The starting design is a nanobody that sits against a group of loops on its target, a DUF4326 domain-containing protein. The structures and binding effects described here are all computed predictions, and none is measured.

Target sequence: MKTRVVNLHVENYDIYIGRSRDGKDITNTRPTDKGWLGNPFTVKEYGRKGAIRKYKEVFYDKIEKDETFRYAVEQLKGKILGCFCKPKACHGDVIVEYLEE

Starting nanobody: QVKLQQSGGGLVQPGGSLRLSCAASESIADIELPGWYRQAPGNQRELVATIDINRGTYYADSVKGRFTISRDNAKNTVYLQMNNLEPGDTAVYYCNLRRVIRGGLIDSYWGQGTQVTVSS

The predicted pose of the binder on its target:
Amino acid sequence: MKTRVVNLHVENYDIYIGRSRDGKDITNTRPTDKGWLGNPFTVKEYGRKGAIRKYKEVFYDKIEKDETFRYAVEQLKGKILGCFCKPKACHGDVIVEYLEE
Amino acid sequence: QVKLQQSGGGLVQPGGSLRLSCAASESIADIELPGWYRQAPGNQRELVATIDINRGTYYADSVKGRFTISRDNAKNTVYLQMNNLEPGDTAVYYCNLRRVIRGGLIDSYWGQGTQVTVSS
């Protein structure tokens, strides 16, 4: 079963991948936290492509350097990831790219 | 375990209005995506409306403009205001609450169902 990202309003999902309500994201959390996969880079500041590119840099850096993060991300393979942004491109696409390559 | 108590359904004439309520046994302030679903006999359960924690909403095309979802965190209650009801809205309506928990996992809770019947 392939990992995919869905709009959480439209489809059922297993894992929320946005920021937490208090603004926690990939840079300031552990995998046990709500916002651990959230994108700190806003479309307003960086544009959609820029925000995704910057997320990809942080994501792959953590994959390389943080074994706990890498293991936790790998447990997401085959799960449905929920975010608010689909069908537009988003940081969830980076996660899927990693897990499905 | 969050328990959900639904109320507000019933029989109504076409063009009429009903307001459904879904009261939770616990605070809903941290509930990420309350929603309403419905199921007519012989059909699969279908999404009607959702409201996120920032009060962003989604509606199925068949109810857009006629139904309004809302949440009252002080009363731990989610509402569905249904206006200009049509016979095709006849179904059992279910509220659903989804809570994001540790690691982004989702806890999901369902109400018992409320019959809405729109007489033709």
């Amino acid at each position: 079963m392939k990992t995919r990202v869905v709009n959480l309003h439209v489809e059922n999902y297993d894992i929320y991948i946005g920021r937490s309500r208090d603004g926690k994201d990939i840079t300031n959390t552990r995998p046990t936290d709500k916002g651990w996969l959230g994108n700190p880079f806003t479309v307003k500041e960086y544009g959609r492509k820029g925000a995704i590119r910057k997320y990809k840099e942080v994501f792959y850096d953590k994959i390389e350097k943080d074994e706990t993060f890498r293991y936790a991300v790998e447990q997401l393979k085959g799960k449905i990831l929920g975010c608010f942004c689909k069908p537009k491109a988003c940081h969830g696409d980076v996660i899927v790219e990693y897990l499905e390559e | 375990q969050v328990k959900l108590q639904q109320s507000g359904g019933g029989l109504v004439q076409p063009g009429g209005s009903l307001r459904l309520s879904c009261a939770a046994s616990e605070s809903i302030a941290d509930i990420e995506l309350p929603g309403w679903y419905r199921q007519a006999p012989g059909n699969q359960r279908e999404l009607v409306a959702t409201i996120d924690i920032n009060r962003g909403t989604y509606y199925a095309d068949s109810v857009k403009g006629r139904f309004t979802i809302s949440r009252d965190n002080a009363k731990n209650t989610v509402y569905l205001q249904m206006n200009n009801l049509e016979p095709g809205d006849t179904a059992v309506y279910y509220c659903n609450l989804r809570r994001v928990i540790r690691g982004g996992l989702i806890d999901s809770y369902w109400g018992q169902g409320t019959q809405v019947t729109v007489s033709s």

Residues are numbered sequentially along each chain, without an antibody scheme. The binder's Thr50 and Asp52, in CDR2, hydrogen bond to target His9, while its Leu33 and Tyr58 pack against that same residue. CDR3 lies along target Tyr13, Ile15 and Tyr16, and its Gly103 and Gly104 form backbone hydrogen bonds with target Thr32 and Tyr16, respectively. Each trial makes changes to the best nanobody so far, called the baseline.

What happens with leucine in place of Glu32, in CDR1? Predicted binding is about unchanged. Neither side chain keeps up a contact with the target, so trading a charge for a hydrocarbon seems to matter little in this setting. The starting design remains the baseline.

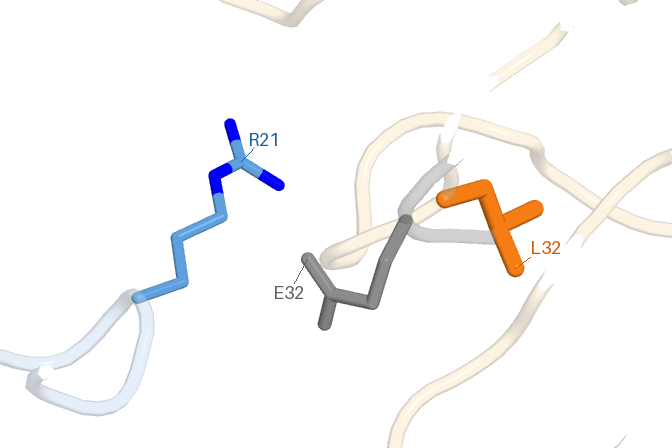
Leucine in place of Glu32 near target Arg21, with the old side chain gray, the new one orange and the target blue. These views use one predicted model apiece and draw its polar contacts as dashes; the text counts only contacts that most of the models share.

How does proline in place of Gly103, in CDR3, fare? The predicted effect is strongly negative. The glycine backbone hydrogen bonds to target Thr32 and Trp36, whereas the variant cannot be placed reliably on the target. Proline has no amide hydrogen and restricts backbone shape, either of which could disrupt this arrangement. Glycine stays.

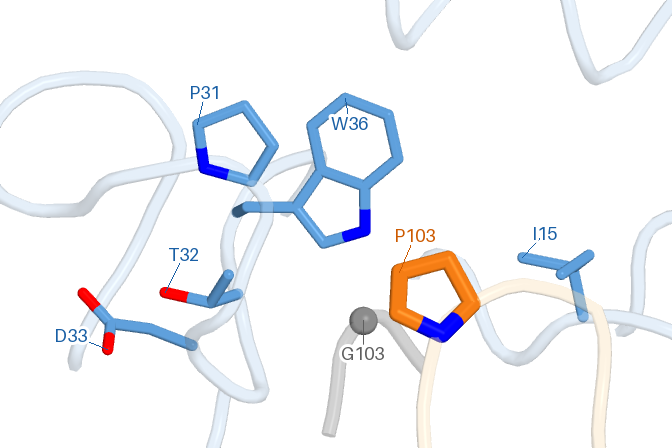
Proline in place of Gly103, with target Pro31, Thr32 and Trp36.

What about valine in place of both Thr50 and Ile106? The pair is expected to hurt badly and is dropped. In the baseline, Thr50 hydrogen bonds to target His9 and Ile106 rests against target Tyr13. The variant has no dependable pose, and the cause could be the missing hydroxyl, the shorter side chain at 106 or both.

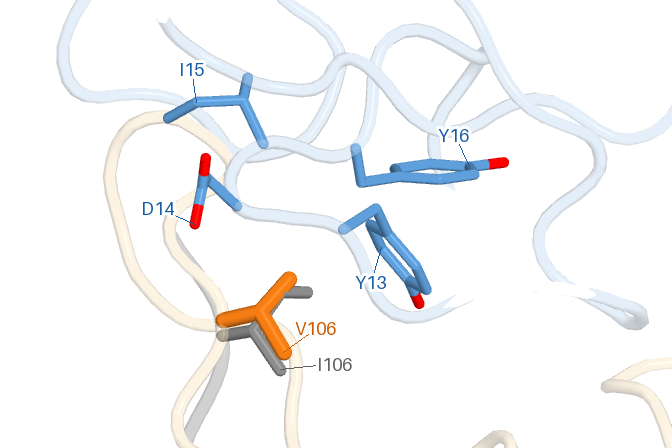
Valine in place of Ile106, with target Tyr13, Asp14, Ile15 and Tyr16.

What follows from alanine in place of Pro34 together with serine in place of Arg102? Predicted binding is greatly improved, and both enter the baseline. Position 34 in CDR1 has no lasting target contact either way, and position 102 in CDR3 only grazes target Thr32 before and after. Elsewhere, binder Thr50 gains packing against target His9, and binder Arg98 against target Tyr13. The loops may settle more favorably, though neither change can take the credit from this trial alone.

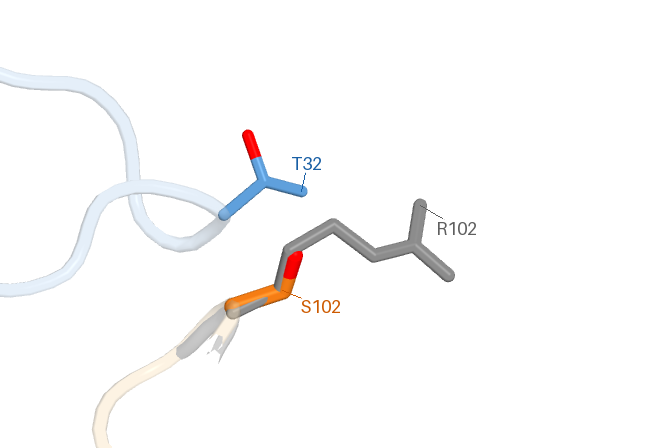
Serine in place of Arg102, beside target Thr32.

Does valine in place of Leu105, in CDR3, make a difference? The predicted effect is roughly neutral, so leucine stays. Leucine packs against target Ile15, while the shorter valine only brushes target Asp14 and Ile15. Binder Thr50 gains a hydrogen bond to the backbone of target His9, which may offset the lost packing.

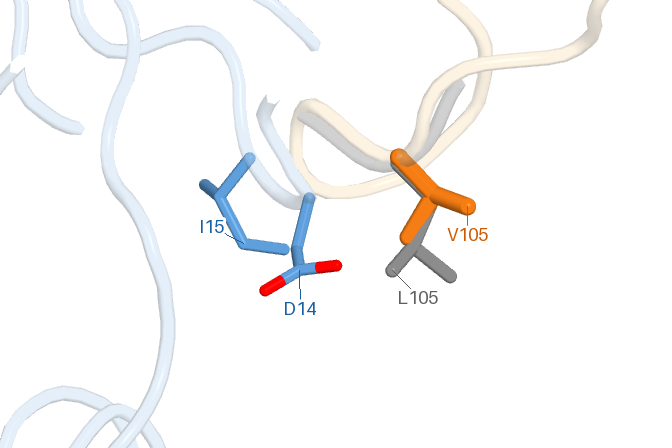
Valine in place of Leu105, beside target Asp14 and Ile15.

How does CDR3 respond to serine in place of Arg98 and leucine in place of Ile101? Predicted binding is reduced, and neither is kept. Arginine hydrogen bonds to target Asn12 and lies against target Tyr13, while serine holds on to neither. Position 101 skims target Lys34 in both designs, so the loss of reach at 98 is the likelier cause.

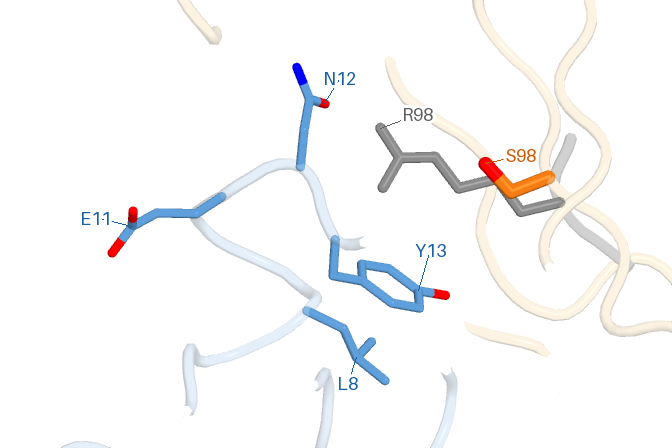
Serine in place of Arg98, with target Leu8, Glu11, Asn12 and Tyr13.

What comes of serine in place of Thr50 with isoleucine in place of Gly103? The predicted effect is large and negative, leaving the baseline as it is. The original residues hydrogen bond to target His9, Thr32 and Trp36, and without them no convincing pose emerges. Serine keeps a hydroxyl, so a bulky, branched residue at the glycine site is the stronger suspect, although the changes are not separated.

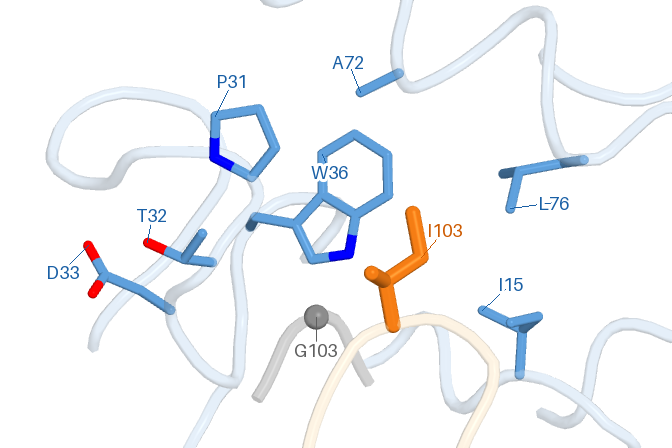
Isoleucine in place of Gly103, with target Ile15, Thr32, Trp36 and Leu76.

What if the binder has asparagine in place of Ile51 and tryptophan in place of Leu105? Predicted binding is sharply reduced, and both are discarded. Tryptophan reaches beyond target Ile15 to Asp14, Leu76 and Lys79, and binder Glu32 gains a salt bridge to target Lys34. However, position 51 loses its faint touch on target His9, binder Asp52 loses its hydrogen bond there, and binder Leu33 comes off target Leu8 and His9. The new contacts apparently do not make up for disturbing this patch.

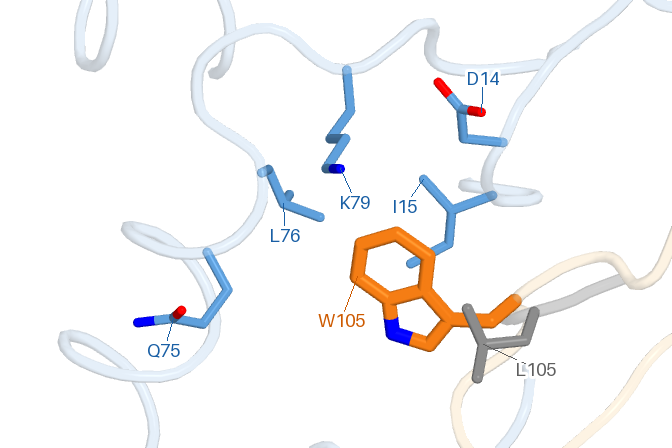
Tryptophan in place of Leu105, with target Asp14, Ile15, Leu76 and Lys79.

And tyrosine in place of Asp30, again with asparagine in place of Ile51? This combination is expected to hurt greatly and is not kept. Asp30 only grazes target Arg21, as Ile51 does target His9, so the contacts do not explain why the variant lacks a reliable pose. Asparagine is common to this trial and the previous one, and it may unsettle the binder's own packing beneath CDR2.

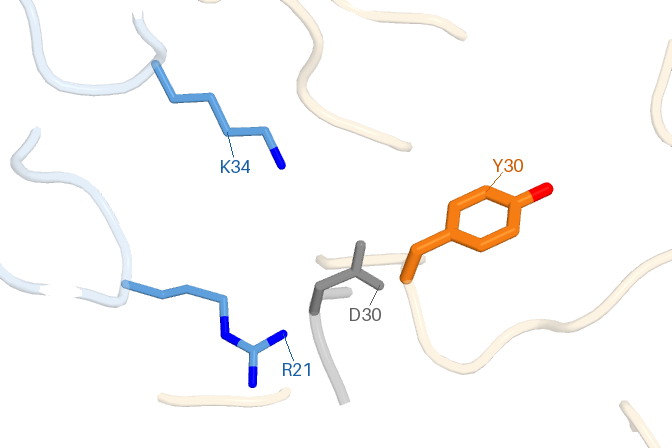
Tyrosine in place of Asp30, with target Arg21 and Lys34.

What do aspartate in place of Ala29 and leucine in place of Glu32 do in CDR1? They are expected to help, and both join the baseline. Position 29 stays in light contact with target Arg21. Glu32 also only brushes that arginine, but leucine packs against target Tyr16 and Phe84, whose aromatic rings suit a nonpolar partner. The same leucine is neutral in the starting design, so its fit may depend on Asp29 or on the changes at 34 and 102.

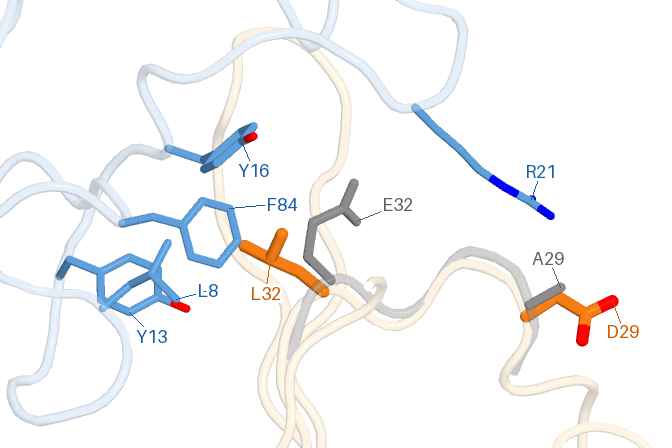
Aspartate in place of Ala29 and leucine in place of Glu32, with target Tyr16, Arg21 and Phe84.

How does lysine in place of Arg98 compare? The predicted effect is positive, and lysine is carried forward. It gives up arginine's hydrogen bond to target Asn12 while still packing against target Tyr13. Taken with the serine variant, this suggests that a long side chain fitting against the ring matters more than that hydrogen bond.

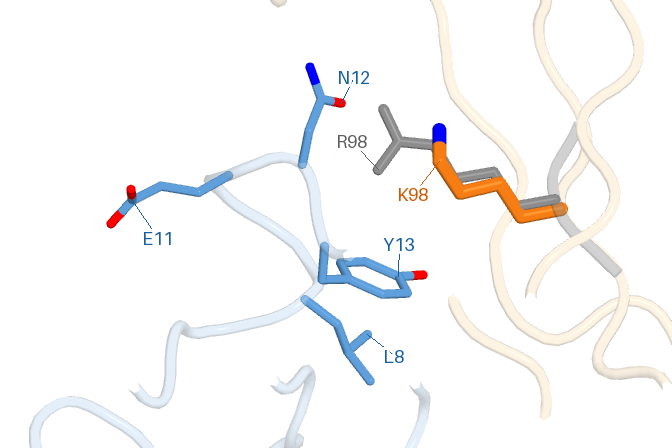
Lysine in place of Arg98, with target Asn12 and Tyr13.

What is the effect of lysine in place of Val100 plus arginine in place of Ser102? Predicted binding falls steeply, so the baseline stands. Val100 packs against target Tyr16 and Lys34, and Ser102 by now hydrogen bonds to the backbone of target Thr32. The variant's placement is uncertain, but long, positive side chains near target Lys34 could bring both crowding and repulsion.

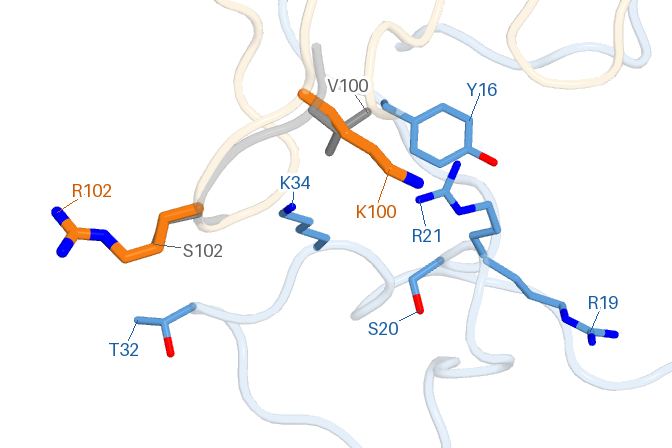
Lysine in place of Val100 and arginine in place of Ser102, with target Tyr16, Thr32 and Lys34.

What does valine in place of Leu105 do on the present baseline? Predicted binding is improved, and valine is adopted. As before, packing against target Ile15 gives way to glancing contact with target Asp14 and Ile15. This time, though, binder Ile106 gains packing and a backbone-to-backbone hydrogen bond with target Asp14. Valine favors an extended backbone and may help the chains line up, showing how a once neutral change can pay off in new surroundings.

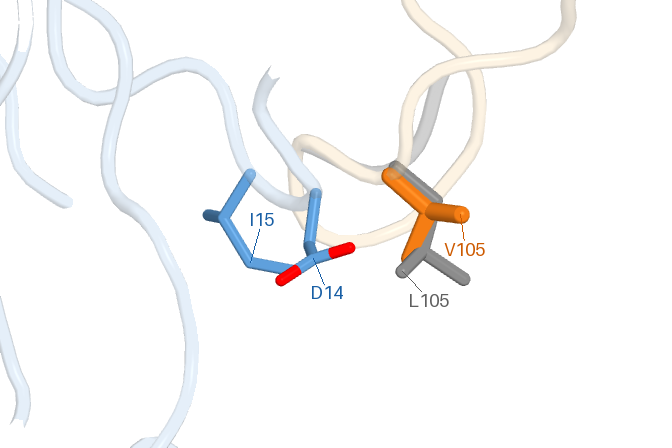
Valine in place of Leu105, with target Asp14 and Ile15.

How does CDR2 take tyrosine in place of Asp52? The change is expected to hurt severely, and aspartate stays. Aspartate hydrogen bonds to target His9 and fits against both that residue and target Phe84. With tyrosine there is no trustworthy pose, perhaps because the ring is too large for this space.

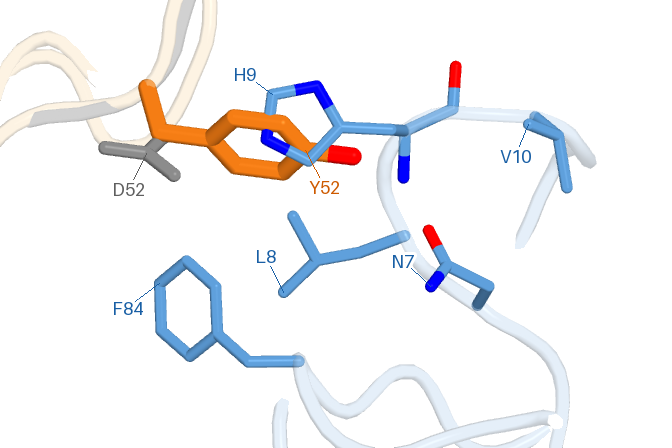
Tyrosine in place of Asp52, laid onto the earlier design's pose, with target His9, Val10 and Phe84.

What happens on going back to glutamate in place of Leu32 and arginine in place of Ser102? The predicted effect is strongly negative, and neither returns to the baseline. Leucine's packing against target Tyr13, Tyr16 and Phe84 dwindles to light contact with the latter two. Arginine leans on target Thr32 but lacks serine's hydrogen bond to its backbone. Either loss could contribute, and a new hydrogen bond from binder Lys98 to target Asn12 does not compensate.

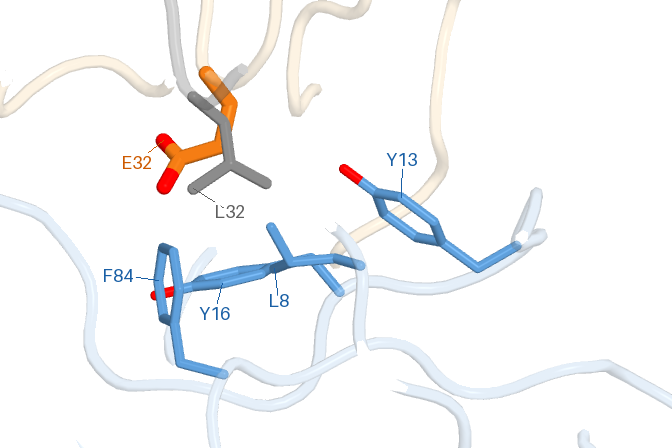
Glutamate in place of Leu32, with target Leu8, Tyr13, Tyr16 and Phe84.

Where does arginine in place of Lys98, with glycine in place of Val105, lead? Predicted binding is much reduced, and the pair is set aside. Position 98 trades packing against target Tyr13 for a hydrogen bond to target Asn12. Glycine, like valine, hardly meets the target, yet binder Ile106 loses its hold on target Asp14 and binder Ser102 its bond to target Thr32. A more flexible CDR3 is one plausible reason.

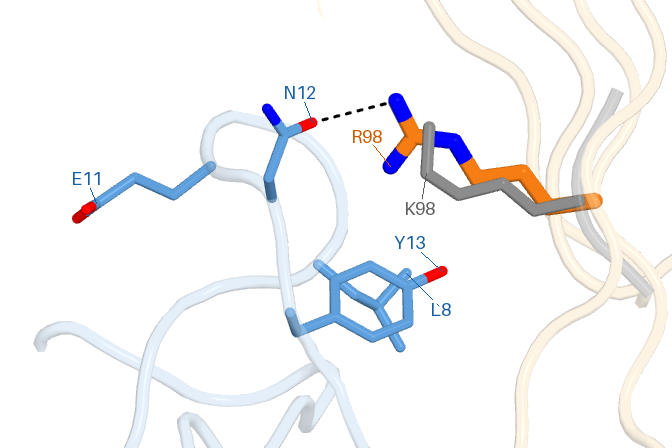
Arginine in place of Lys98, with target Asn12 and Tyr13.

How about arginine in place of Tyr58 and phenylalanine in place of Ile101? Together they have a large negative predicted effect and are not retained. Position 58 still packs against target His9 and Val10, and position 101 still skims target Lys34, so the direct contacts explain little. Despite some gains elsewhere, binder Leu47 leaves target Val10, and binder Thr50 and Ser102 lose their hydrogen bonds to the target backbone, which suggests a shifted fit.

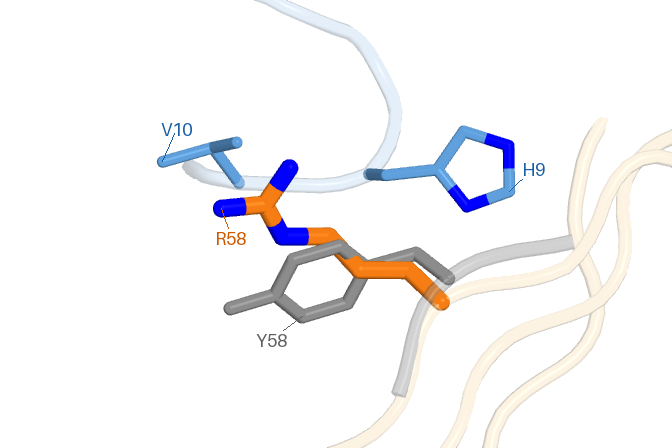
Arginine in place of Tyr58, with target His9 and Val10.

What does serine in place of Asp52 bring? It is expected to hurt, so aspartate remains. Serine keeps the packing against target Phe84 but no longer engages target His9, and binder Thr50 loses its bond to that histidine's backbone. With both serine and tyrosine faring worse, aspartate appears to offer a suitable reach and hydrogen-bond acceptor.

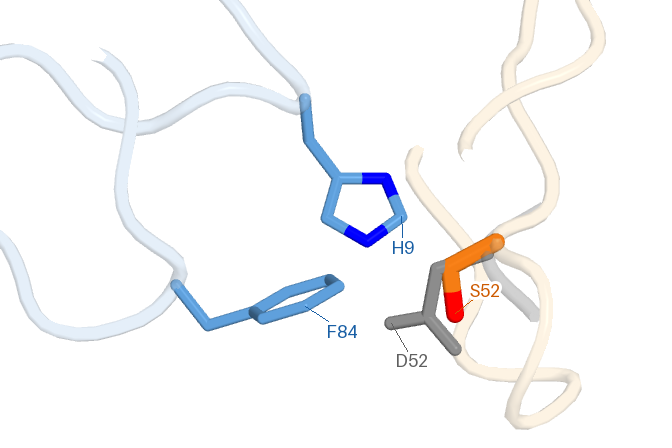
Serine in place of Asp52, with target His9 and Phe84.

The best design overall carries Asp29, Leu32, Ala34, Lys98, Ser102 and Val105. Its predicted binding is greatly improved over the start, and its interface is modelled with confidence.

Final nanobody: QVKLQQSGGGLVQPGGSLRLSCAASESIDDILLAGWYRQAPGNQRELVATIDINRGTYYADSVKGRFTISRDNAKNTVYLQMNNLEPGDTAVYYCNLKRVISGGVIDSYWGQGTQVTVSS

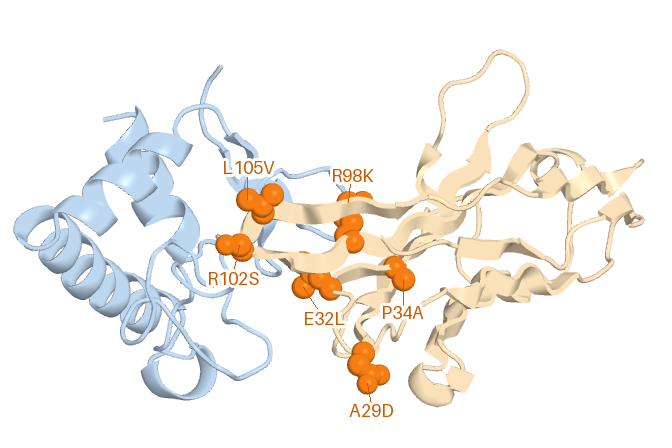
The whole final complex, with the target pale blue, the binder pale orange and the side chains that differ from the start as orange spheres.

The predictions favor a binder that surrounds target His9 with compact hydrogen-bonding side chains, Thr50 and Asp52, supported by Leu33, Leu47 and Tyr58 packing along target Leu8 to Val10. The target's aromatic Tyr13, Tyr16 and Phe84 suit the binder's aliphatic Leu32, Val100 and Ile106, along with the long stem of Lys98. In CDR3, the favored residues are small and allow hydrogen bonds to the target backbone: serine at 102, glycine at 103 and 104, and valine at 105 beside the backbone bond from Ile106. Binder Asp29 and Ala34 belong to favorable pairs, though their separate contributions are unknown.

The predictions disfavor proline at binder position 103, and tyrosine or serine at 52. On the less direct evidence of paired changes, they also argue against bulk at 103, loss of threonine at 50, asparagine at 51, charge at 32, long positive side chains at 100 and 102, and glycine or tryptophan at 105. Added contacts tend not to help when they come at the expense of the hold on target His9 or the hydrogen bonds along CDR3.